The starting design is a 92-residue minibinder that rests its third and fourth helices against a family 2 glycosyl transferase from Winogradskyella sediminis.

Target sequence: MHVGLIIVFNHFKDSQLKSDFITSLKALHNIKICLVCNSNDDIVLEQLNEIAYHGDHIAVVSTKRTKSTSSAVKAGARYVYNHYNLKYVGYIADFSSLESFEFVKKFESHQQTIITLIKEEIAAKKVKQTYYQSLFSIPKHLDKVLAMSQKIS

Starting design: NKKRLVRRLFRFIKKKLKKELRRFYKNDGISDKKYERYLDFISSYEAFDEEDVKQFFRDLLDLFDDDDDDDFADRFLDFAYDLYYEFKEAVQ

Predicted starting complex, target first:
């Protein structure tokens, strides 16, 4: 099963990515990763290109100028649809903080549970979706998974 | 066969894209020059297999990335990629 992950970098406050995060991205061979540089900052773009150079499943897209967060996610989605045949495409709309690093780590830890939840949601749908409506938010789905595990029935 | 399905679907895609481009021209006032350029690109493009259709959408994306009207480009590409998503499901 092939899953896509879009990560949008609007502003990068920390110029140094943790090595364990980079290692985790490289280890996710079953996932196609699209890093979106949503700025005109060449330093950020070069950092993302360095990550992608060492991962065959990692690609970089530049918006070439700052666009809305929604437009940046869509740019990543268009790339992924052009280059891969994927059923499930998730996104992190703003990777600009340490909290965003935690979402990626949590996704790695809960990957199968999140994918199972998404499969159930898609199977339950009766109405045709647009391609943008088929995208799922990683932070929101992590919140769903955590809320479900804490629920008392 | 699959190649005939792909060619038929691509003709349908081009028809829908040209219709939507005309709606932007009439309703949102994109310039005559812009309309004619994009119409020519869509109309003249030929695709014979799935890889050609994928290349069409890559070339379409490249063409519209150069447009300085982000709202128009995003809205048109949204429509186009809905068709692409449907195409991928149909040839699956």
């Amino acid at each position: 099963m092939h899953v896509g992950l879009i990560i949008v970098f609007n502003h990068f406050k920390d110029s140094q990515l943790k090595s364990d995060f980079i290692t985790s991205l490289k280890a996710l061979h079953n996932i196609k990763i699209c890093l979106v540089c949503n700025s005109n900052d060449d330093i950020v773009l070069e950092q993302l290109n360095e990550i992608a150079y060492h991962g065959d499943h990692i690609a970089v897209v530049s918006t070439k100028r700052t666009k809305s967060t929604s437009s940046a996610v869509k740019a990543g989605a268009r790339y992924v649809y052009n280059h891969y045949n994927l059923k499930y495409v998730g996104y992190i709309a703003d990777f600009s903080s340490l909290e965003s690093f935690e979402f990626v780590k949590k996704f790695e830890s809960h990957q199968q549970t999140i994918i199972t939840l998404i499969k159930e949601e898609i199977a339950a749908k009766k109405v045709k979706q647009t391609y943008y409506q088929s995208l799922f938010s990683i932070p929101k789905h992590l919140d769903k998974v955590l809320a479900m595990s804490q629920k008392i029935s | 066969n699959k190649k005939r399905l792909v060619r038929r679907l691509f003709r349908f895609i081009k028809k829908k894209l040209k219709k939507e481009l005309r709606r932007f021209y009439k309703n949102d006032g994109i310039s005559d020059k812009k309309y004619e350029r994009y119409l020519d690109f869509i109309s003249s493009y030929e695709a014979f297999d799935e890889e050609d259709v994928k290349q069409f959408f890559r070339d379409l994306l490249d063409l519209f990335d150069d447009d300085d009207d982000d709202d128009f480009a995003d809205r048109f590409l949204d429509f186009a990629y809905d068709l692409y998503y449907e195409f991928k499901e149909a040839v699956q």

From helix 3, R58 hydrogen bonds to the backbone of target N82 and L61 lies against target R78. Helix 4 offers acids to a basic patch: D70 pairs with target R65, D74 with target R78, and D78 with target K74 and R78. L77 also leans on target R78. Farther along, Y81, Y84 and Y85 gather around target Y81, while D82 and K88 hydrogen bond to the backbone at target Y131 and Y81, respectively. Residues belong to the binder unless marked as the target's.

All structures and binding effects here are computed estimates, and none has been tested by experiment. Each trial edits the parent sequence, the best design so far, and is compared with it.

Trial 1 combines D65→E, D78→I, Y84→K and E86→H, and is predicted to be strongly deleterious. The variant has no reliable placement on the target. D65 and E86 make no steady contact in the parent, so the likelier causes are isoleucine's inability to replace the D78 salt bridges and the loss of the Y84 ring beside target Y81.

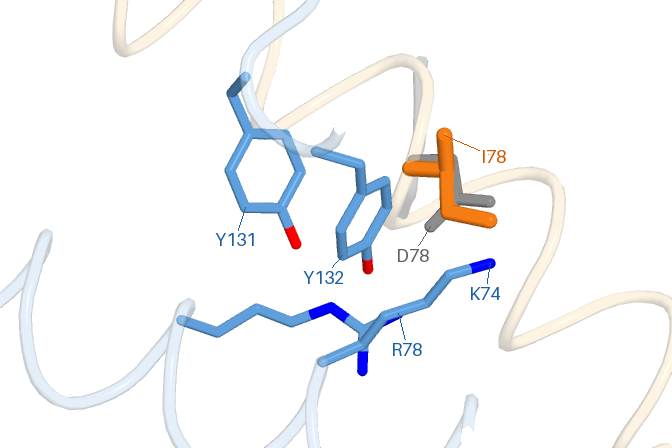
D78→I overlaid on the parent's pose near target K74 and R78, with the old side chain gray, the new one orange and target residues blue. Throughout, dashed lines are the polar contacts of just the one model drawn; the description keeps to bonds found in a majority of the models.

In trial 2, D74→Y and L77→Q make the modelled interaction much weaker, leaving the binding mode uncertain. Both parent residues meet target R78, one through charge and the other through nonpolar contact. Removing the acid while making the leucine polar may undermine both ways of holding that arginine.

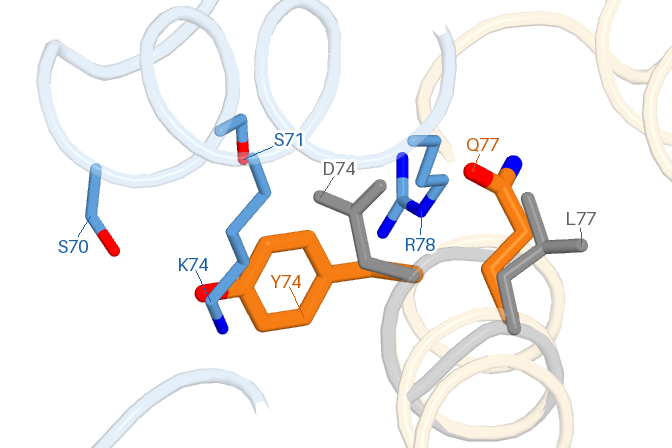
D74→Y and L77→Q overlaid on the parent's pose, with target S71, K74 and R78.

Trial 3 brings L61→Q, D67→E, Y85→H and Q92→I, together predicted to be neutral. Q61 adds hydrogen bonds to target R78 and the backbone of target A75, E67 reaches target R65 through its own backbone, and I92 stays clear of the target. The smaller H85 hydrogen bonds to target Y81 but no longer touches target T130 or S134, and D74 loses its salt bridge. Gains and losses may cancel, and the parent stays.

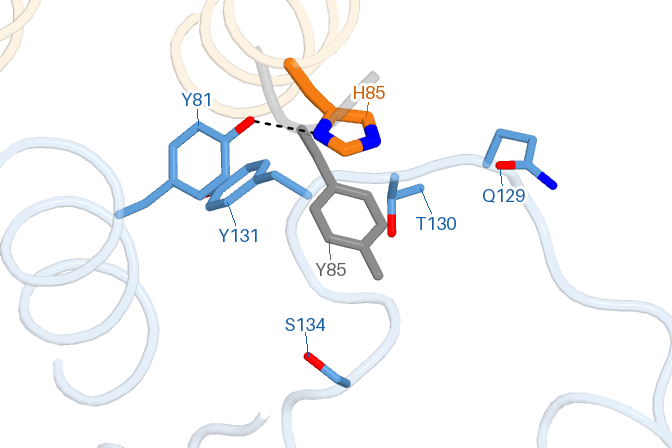
Y85→H with target Y81, T130, Y131 and S134.

Trial 4, R58→D with L61→T, is expected to enhance affinity. D58 hydrogen bonds to target N82 itself where arginine bonded to its backbone, and the shorter T61 only grazes target R78. K54 now engages target N82 and D65 pairs with target K67, although Y81 lets go of target N82. Smaller side chains and less positive charge may let helix 3 settle against this basic surface. Both edits enter the parent sequence.

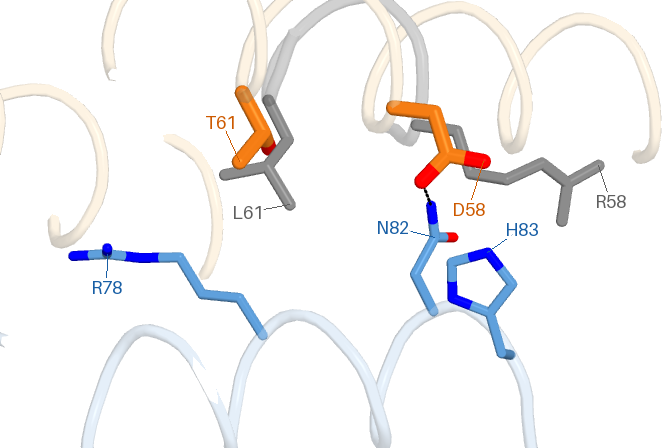
R58→D and L61→T beside target R78, N82 and H83.

With Y84→K and K88→E, trial 5 underperforms in silico. K84 keeps contact with target Y81 and a hydrogen bond to target N82, but does not lie against that asparagine as the ring did. E88 bonds to target Y81 in place of lysine's bond to its backbone. Elsewhere, K54 leaves target N82, and target R78 swaps D78 for D65 as its partner. Looser packing around the asparagine may account for the decline.

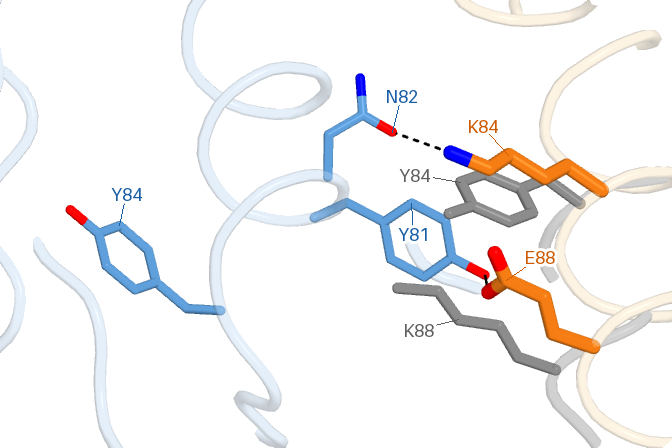
Y84→K and K88→E near target Y81 and N82.

Trial 6 makes Y81→A and Y85→M, which are expected to reduce affinity sharply. No dependable complex emerges. In the parent, Y81 sits among target R78, Y81 and Y131, while Y85 touches target Y81 and Q129. Methionine retains some bulk, but alanine probably leaves a hole where a ring met the arginine and both tyrosines.

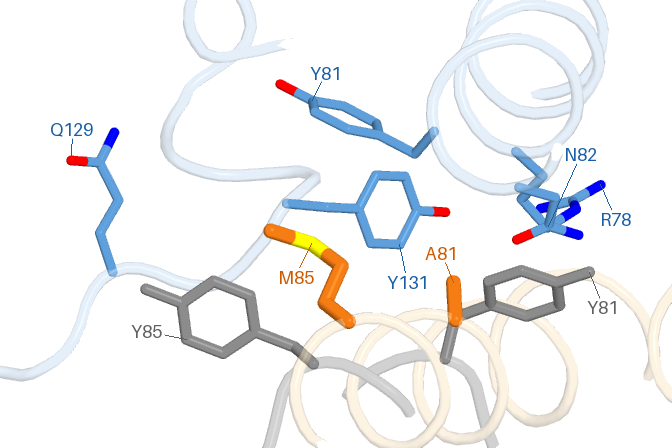
Y81→A and Y85→M with target R78, Y81, Q129 and Y131.

The edits of trial 7, D78→F and Y85→L, are predicted to be very harmful, and the binder finds no well-defined position. D78 normally bridges target K74 and R78 and hydrogen bonds to target Y132. Phenylalanine can make none of those polar links and may crowd the site, though leucine at 85 could share the blame.

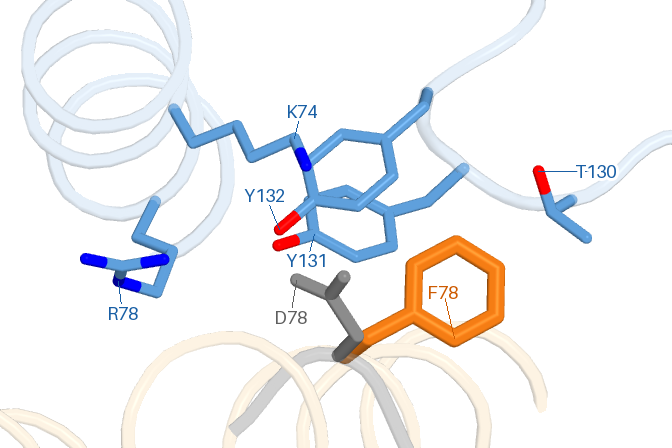
D78→F among target K74, R78, Y131 and Y132.

For trial 8, D78→K and Y81→Q, the modelled interaction gets far weaker. The complex again cannot be placed reliably. Lysine would put a positive charge beside target K74 and R78, where repulsion is likely, and glutamine lacks the flat surface that Y81 offers the target's tyrosines.

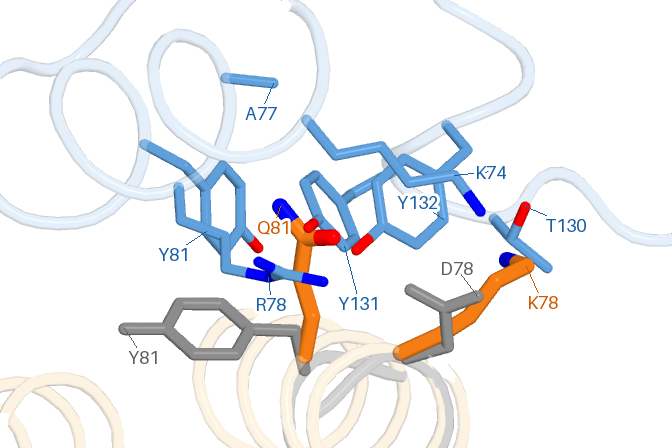
D78→K and Y81→Q overlaid on the parent's pose, with target K74, R78, Y81 and Y131.

Trial 9 tests D66→E and Y85→F, which are predicted to be harmless but bring no gain. E66 preserves the salt bridge to target K64. F85 keeps tyrosine's contacts with target Y81 and Q129 and also touches target T130 and Y131. The hydroxyl at 85 appears dispensable, and the parent is unchanged.

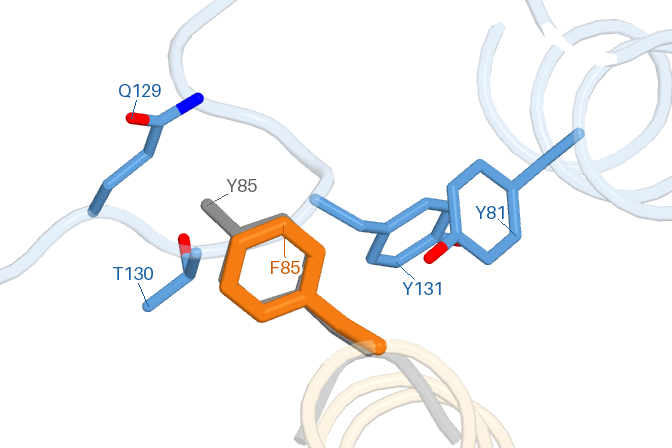
Y85→F with target Y81, Q129, T130 and Y131.

Trial 10 pairs K54→R with D70→E and outperforms the parent by a wide margin in silico. R54 keeps the backbone hydrogen bond to target N82. E70 gives up aspartate's salt bridge to target R65, but lies along target K67, S68 and S71 and hydrogen bonds to target S68, including its backbone. The extra methylene plausibly lets the carboxylate reach these donors, although the two edits are not separated. Both are carried forward.

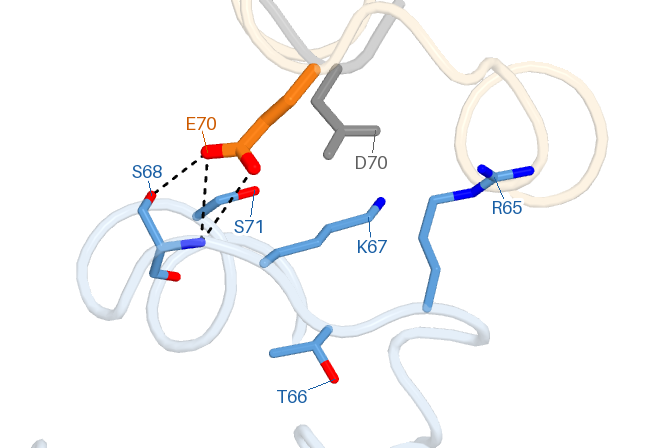
D70→E beside target R65, K67, S68 and S71.

In trial 11, F57→H and L77→F are predicted to be highly deleterious, with no trustworthy docked arrangement. F57 only brushes target N82, whereas L77 rests against target R78. A rigid ring may not fit the leucine's space, or histidine may disturb the binder's own packing.

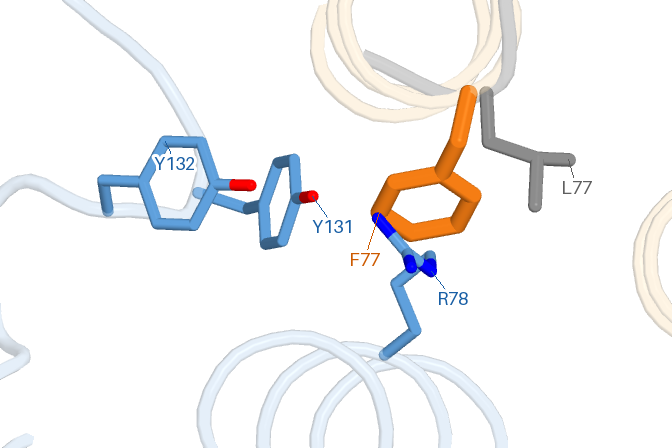
L77→F overlaid on the parent's pose, near target R78, Y131 and Y132.

Trial 12 introduces V6→I, F57→M, D68→P and Y85→M, and expected affinity hardly changes. Position 6 has no steady target contact, and positions 57 and 68 remain marginal ones. M85 keeps touching target Y81 while losing target Y131. Its tolerance here points to Y81→A as the likelier problem in trial 6. None of these edits is kept.

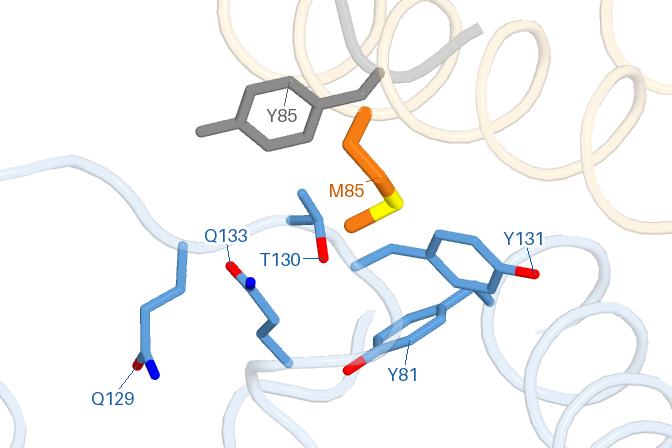
Y85→M near target Y81, T130 and Y131.

The set in trial 13, F57→L, D62→E, D74→T and Y84→R, underperforms badly in silico. L57 gains a closer contact with target N82, and E62 retains the salt bridge to target K64. However, T74 loses both the hydrogen bond to target S71 and the salt bridge to target R78, and R84 loses tyrosine's hold on target N82. These two changes seem the most costly.

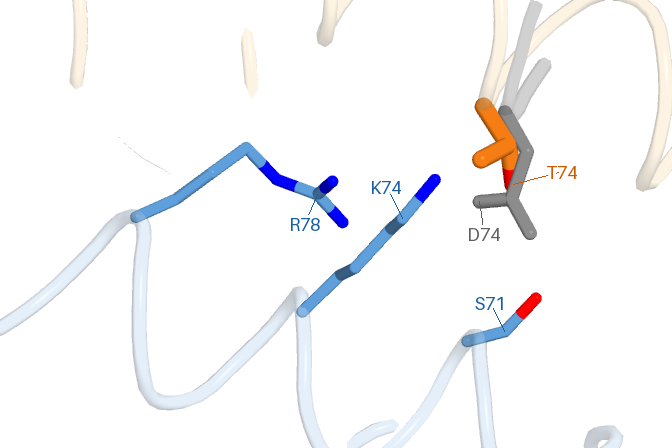
D74→T with target S71, K74 and R78.

Trial 14, R23→W with D65→M, is predicted to be neutral. Position 23 makes no steady contact either way. M65 trades the salt bridge to target K67 for packing against target T63 and A75, while keeping its backbone hydrogen bond to target K67. The exchange looks roughly even, and the parent stands.

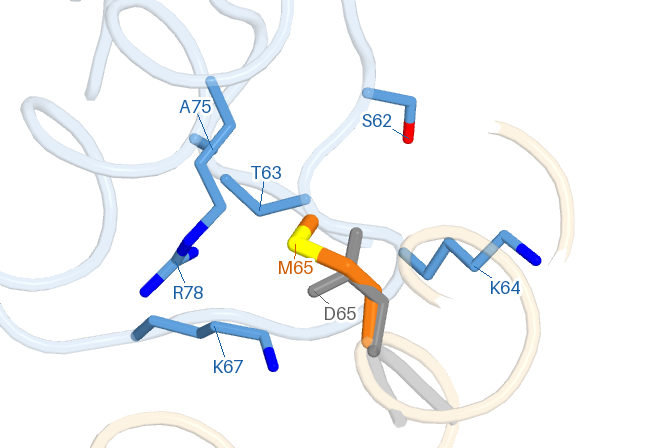
D65→M among target T63, K67 and A75.

Trial 15 combines D65→M, D71→E, Y81→F and Y85→M, and is predicted to be beneficial. M65 again meets target T63 and A75, M85 touches target Y81, and E71 has no steady partner. F81 stays against target R78 and Y131 but exchanges target Y81 for target N82. D78 packs closer to target K74 and Y131, and D82 bonds to the backbone of target Y131, while D74 loses its salt bridge. Each methionine has appeared in a neutral variant, making F81 a plausible contributor, but no variant isolates it. All four edits join the parent sequence.

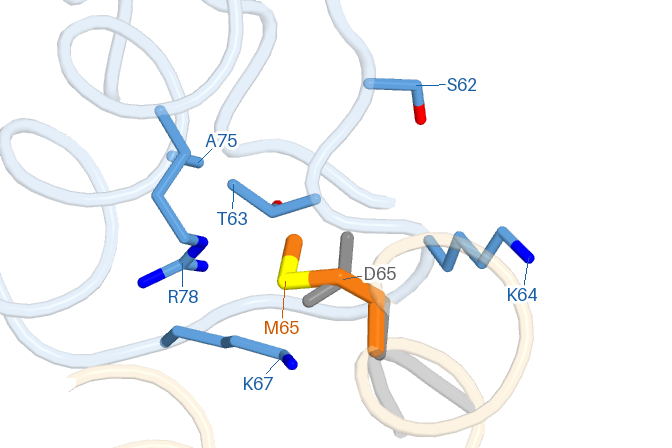
D65→M with target T63, K64, K67, A75 and R78.

Trial 16 makes E70→Y, L77→I, D78→H and E89→N, and a large drop in affinity is expected. The model yields no convincing complex. The edits remove the acids that engage target S68, K74 and K128, and put a β-branched residue beside target R78. With so many anchors altered, no single cause can be assigned.

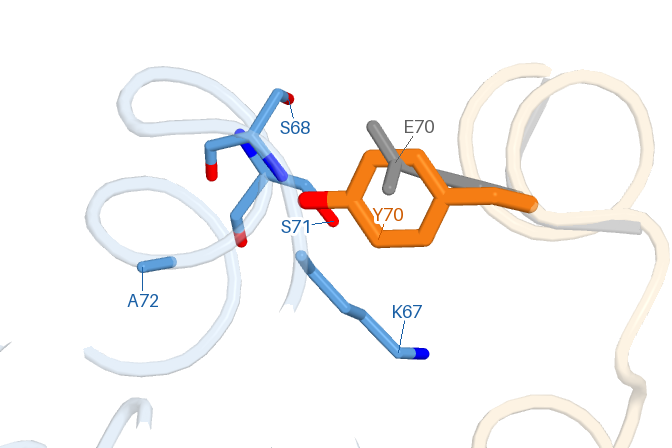
E70→Y overlaid on the parent's pose, beside target K67, S68 and S71.

With D62→G, D74→N, Y84→E and E89→D in trial 17, the modelled interaction becomes much weaker. G62 cannot pair with target K64, the shorter D89 no longer reaches target K128, and E84 loses the hydrogen bond to target N82. N74 preserves the contacts with target S71, though without a charge. D78 also slips away from target K74 and Y131 toward target Y132. The lost salt bridges probably contribute, and the parent is retained.

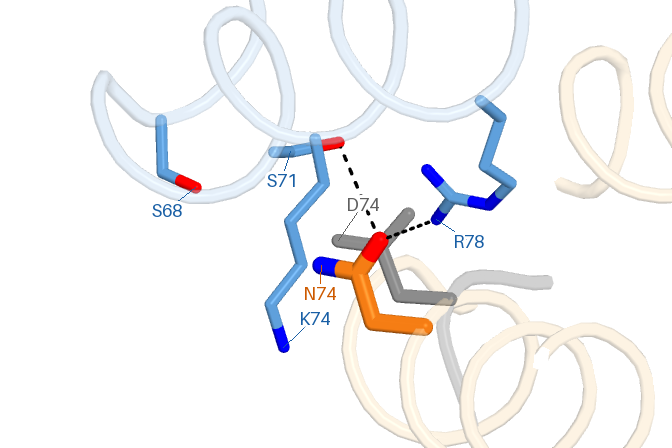
D74→N near target S68, S71, K74 and R78.

The best design overall comes from trial 15 and far outperforms the start in silico, with a confidently modelled interface. It carries K54→R, R58→D, L61→T, D65→M, D70→E, D71→E, Y81→F and Y85→M.

Final design: NKKRLVRRLFRFIKKKLKKELRRFYKNDGISDKKYERYLDFISSYEAFDEEDVRQFFDDLTDLFMDDDDEEFADRFLDFAFDLYMEFKEAVQ

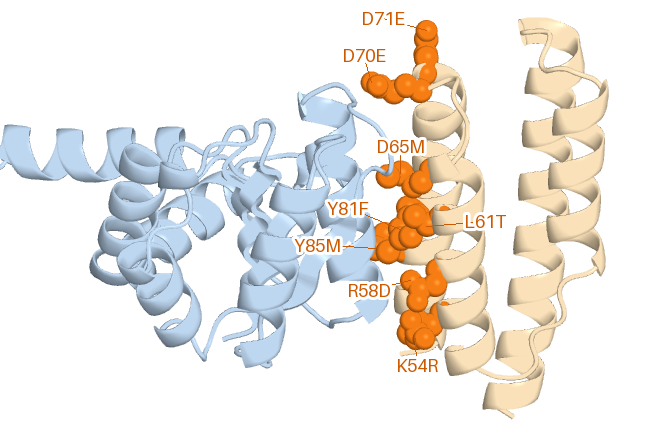
The whole final complex, with the target pale blue, the binder pale orange and side chains that differ from the start as orange spheres.

Against this target, the predictions favor acids along the basic surface, with nonpolar and aromatic side chains between them. D78 faces target K74 and Y131, E70 reaches target S68, D74 meets target S71, and D82 bonds to the backbone of target Y131. At the edges, D62 and E89 pair with target K64 and K128. Leucine at 77 and an aromatic ring at 81 suit target R78, while R54, D58 and Y84 surround target N82, with K88 bonding to the backbone of target Y81. There is more freedom at 65, which accepts aspartate or methionine, and at 85, which accepts tyrosine, phenylalanine, histidine or methionine.

The models argue against replacing D74, L77 or D78, removing the ring at 81, or putting a charged residue at 84. Every variant doing so fares worse, although each carries other edits too, so these cautions rest on recurring patterns and not on isolated tests.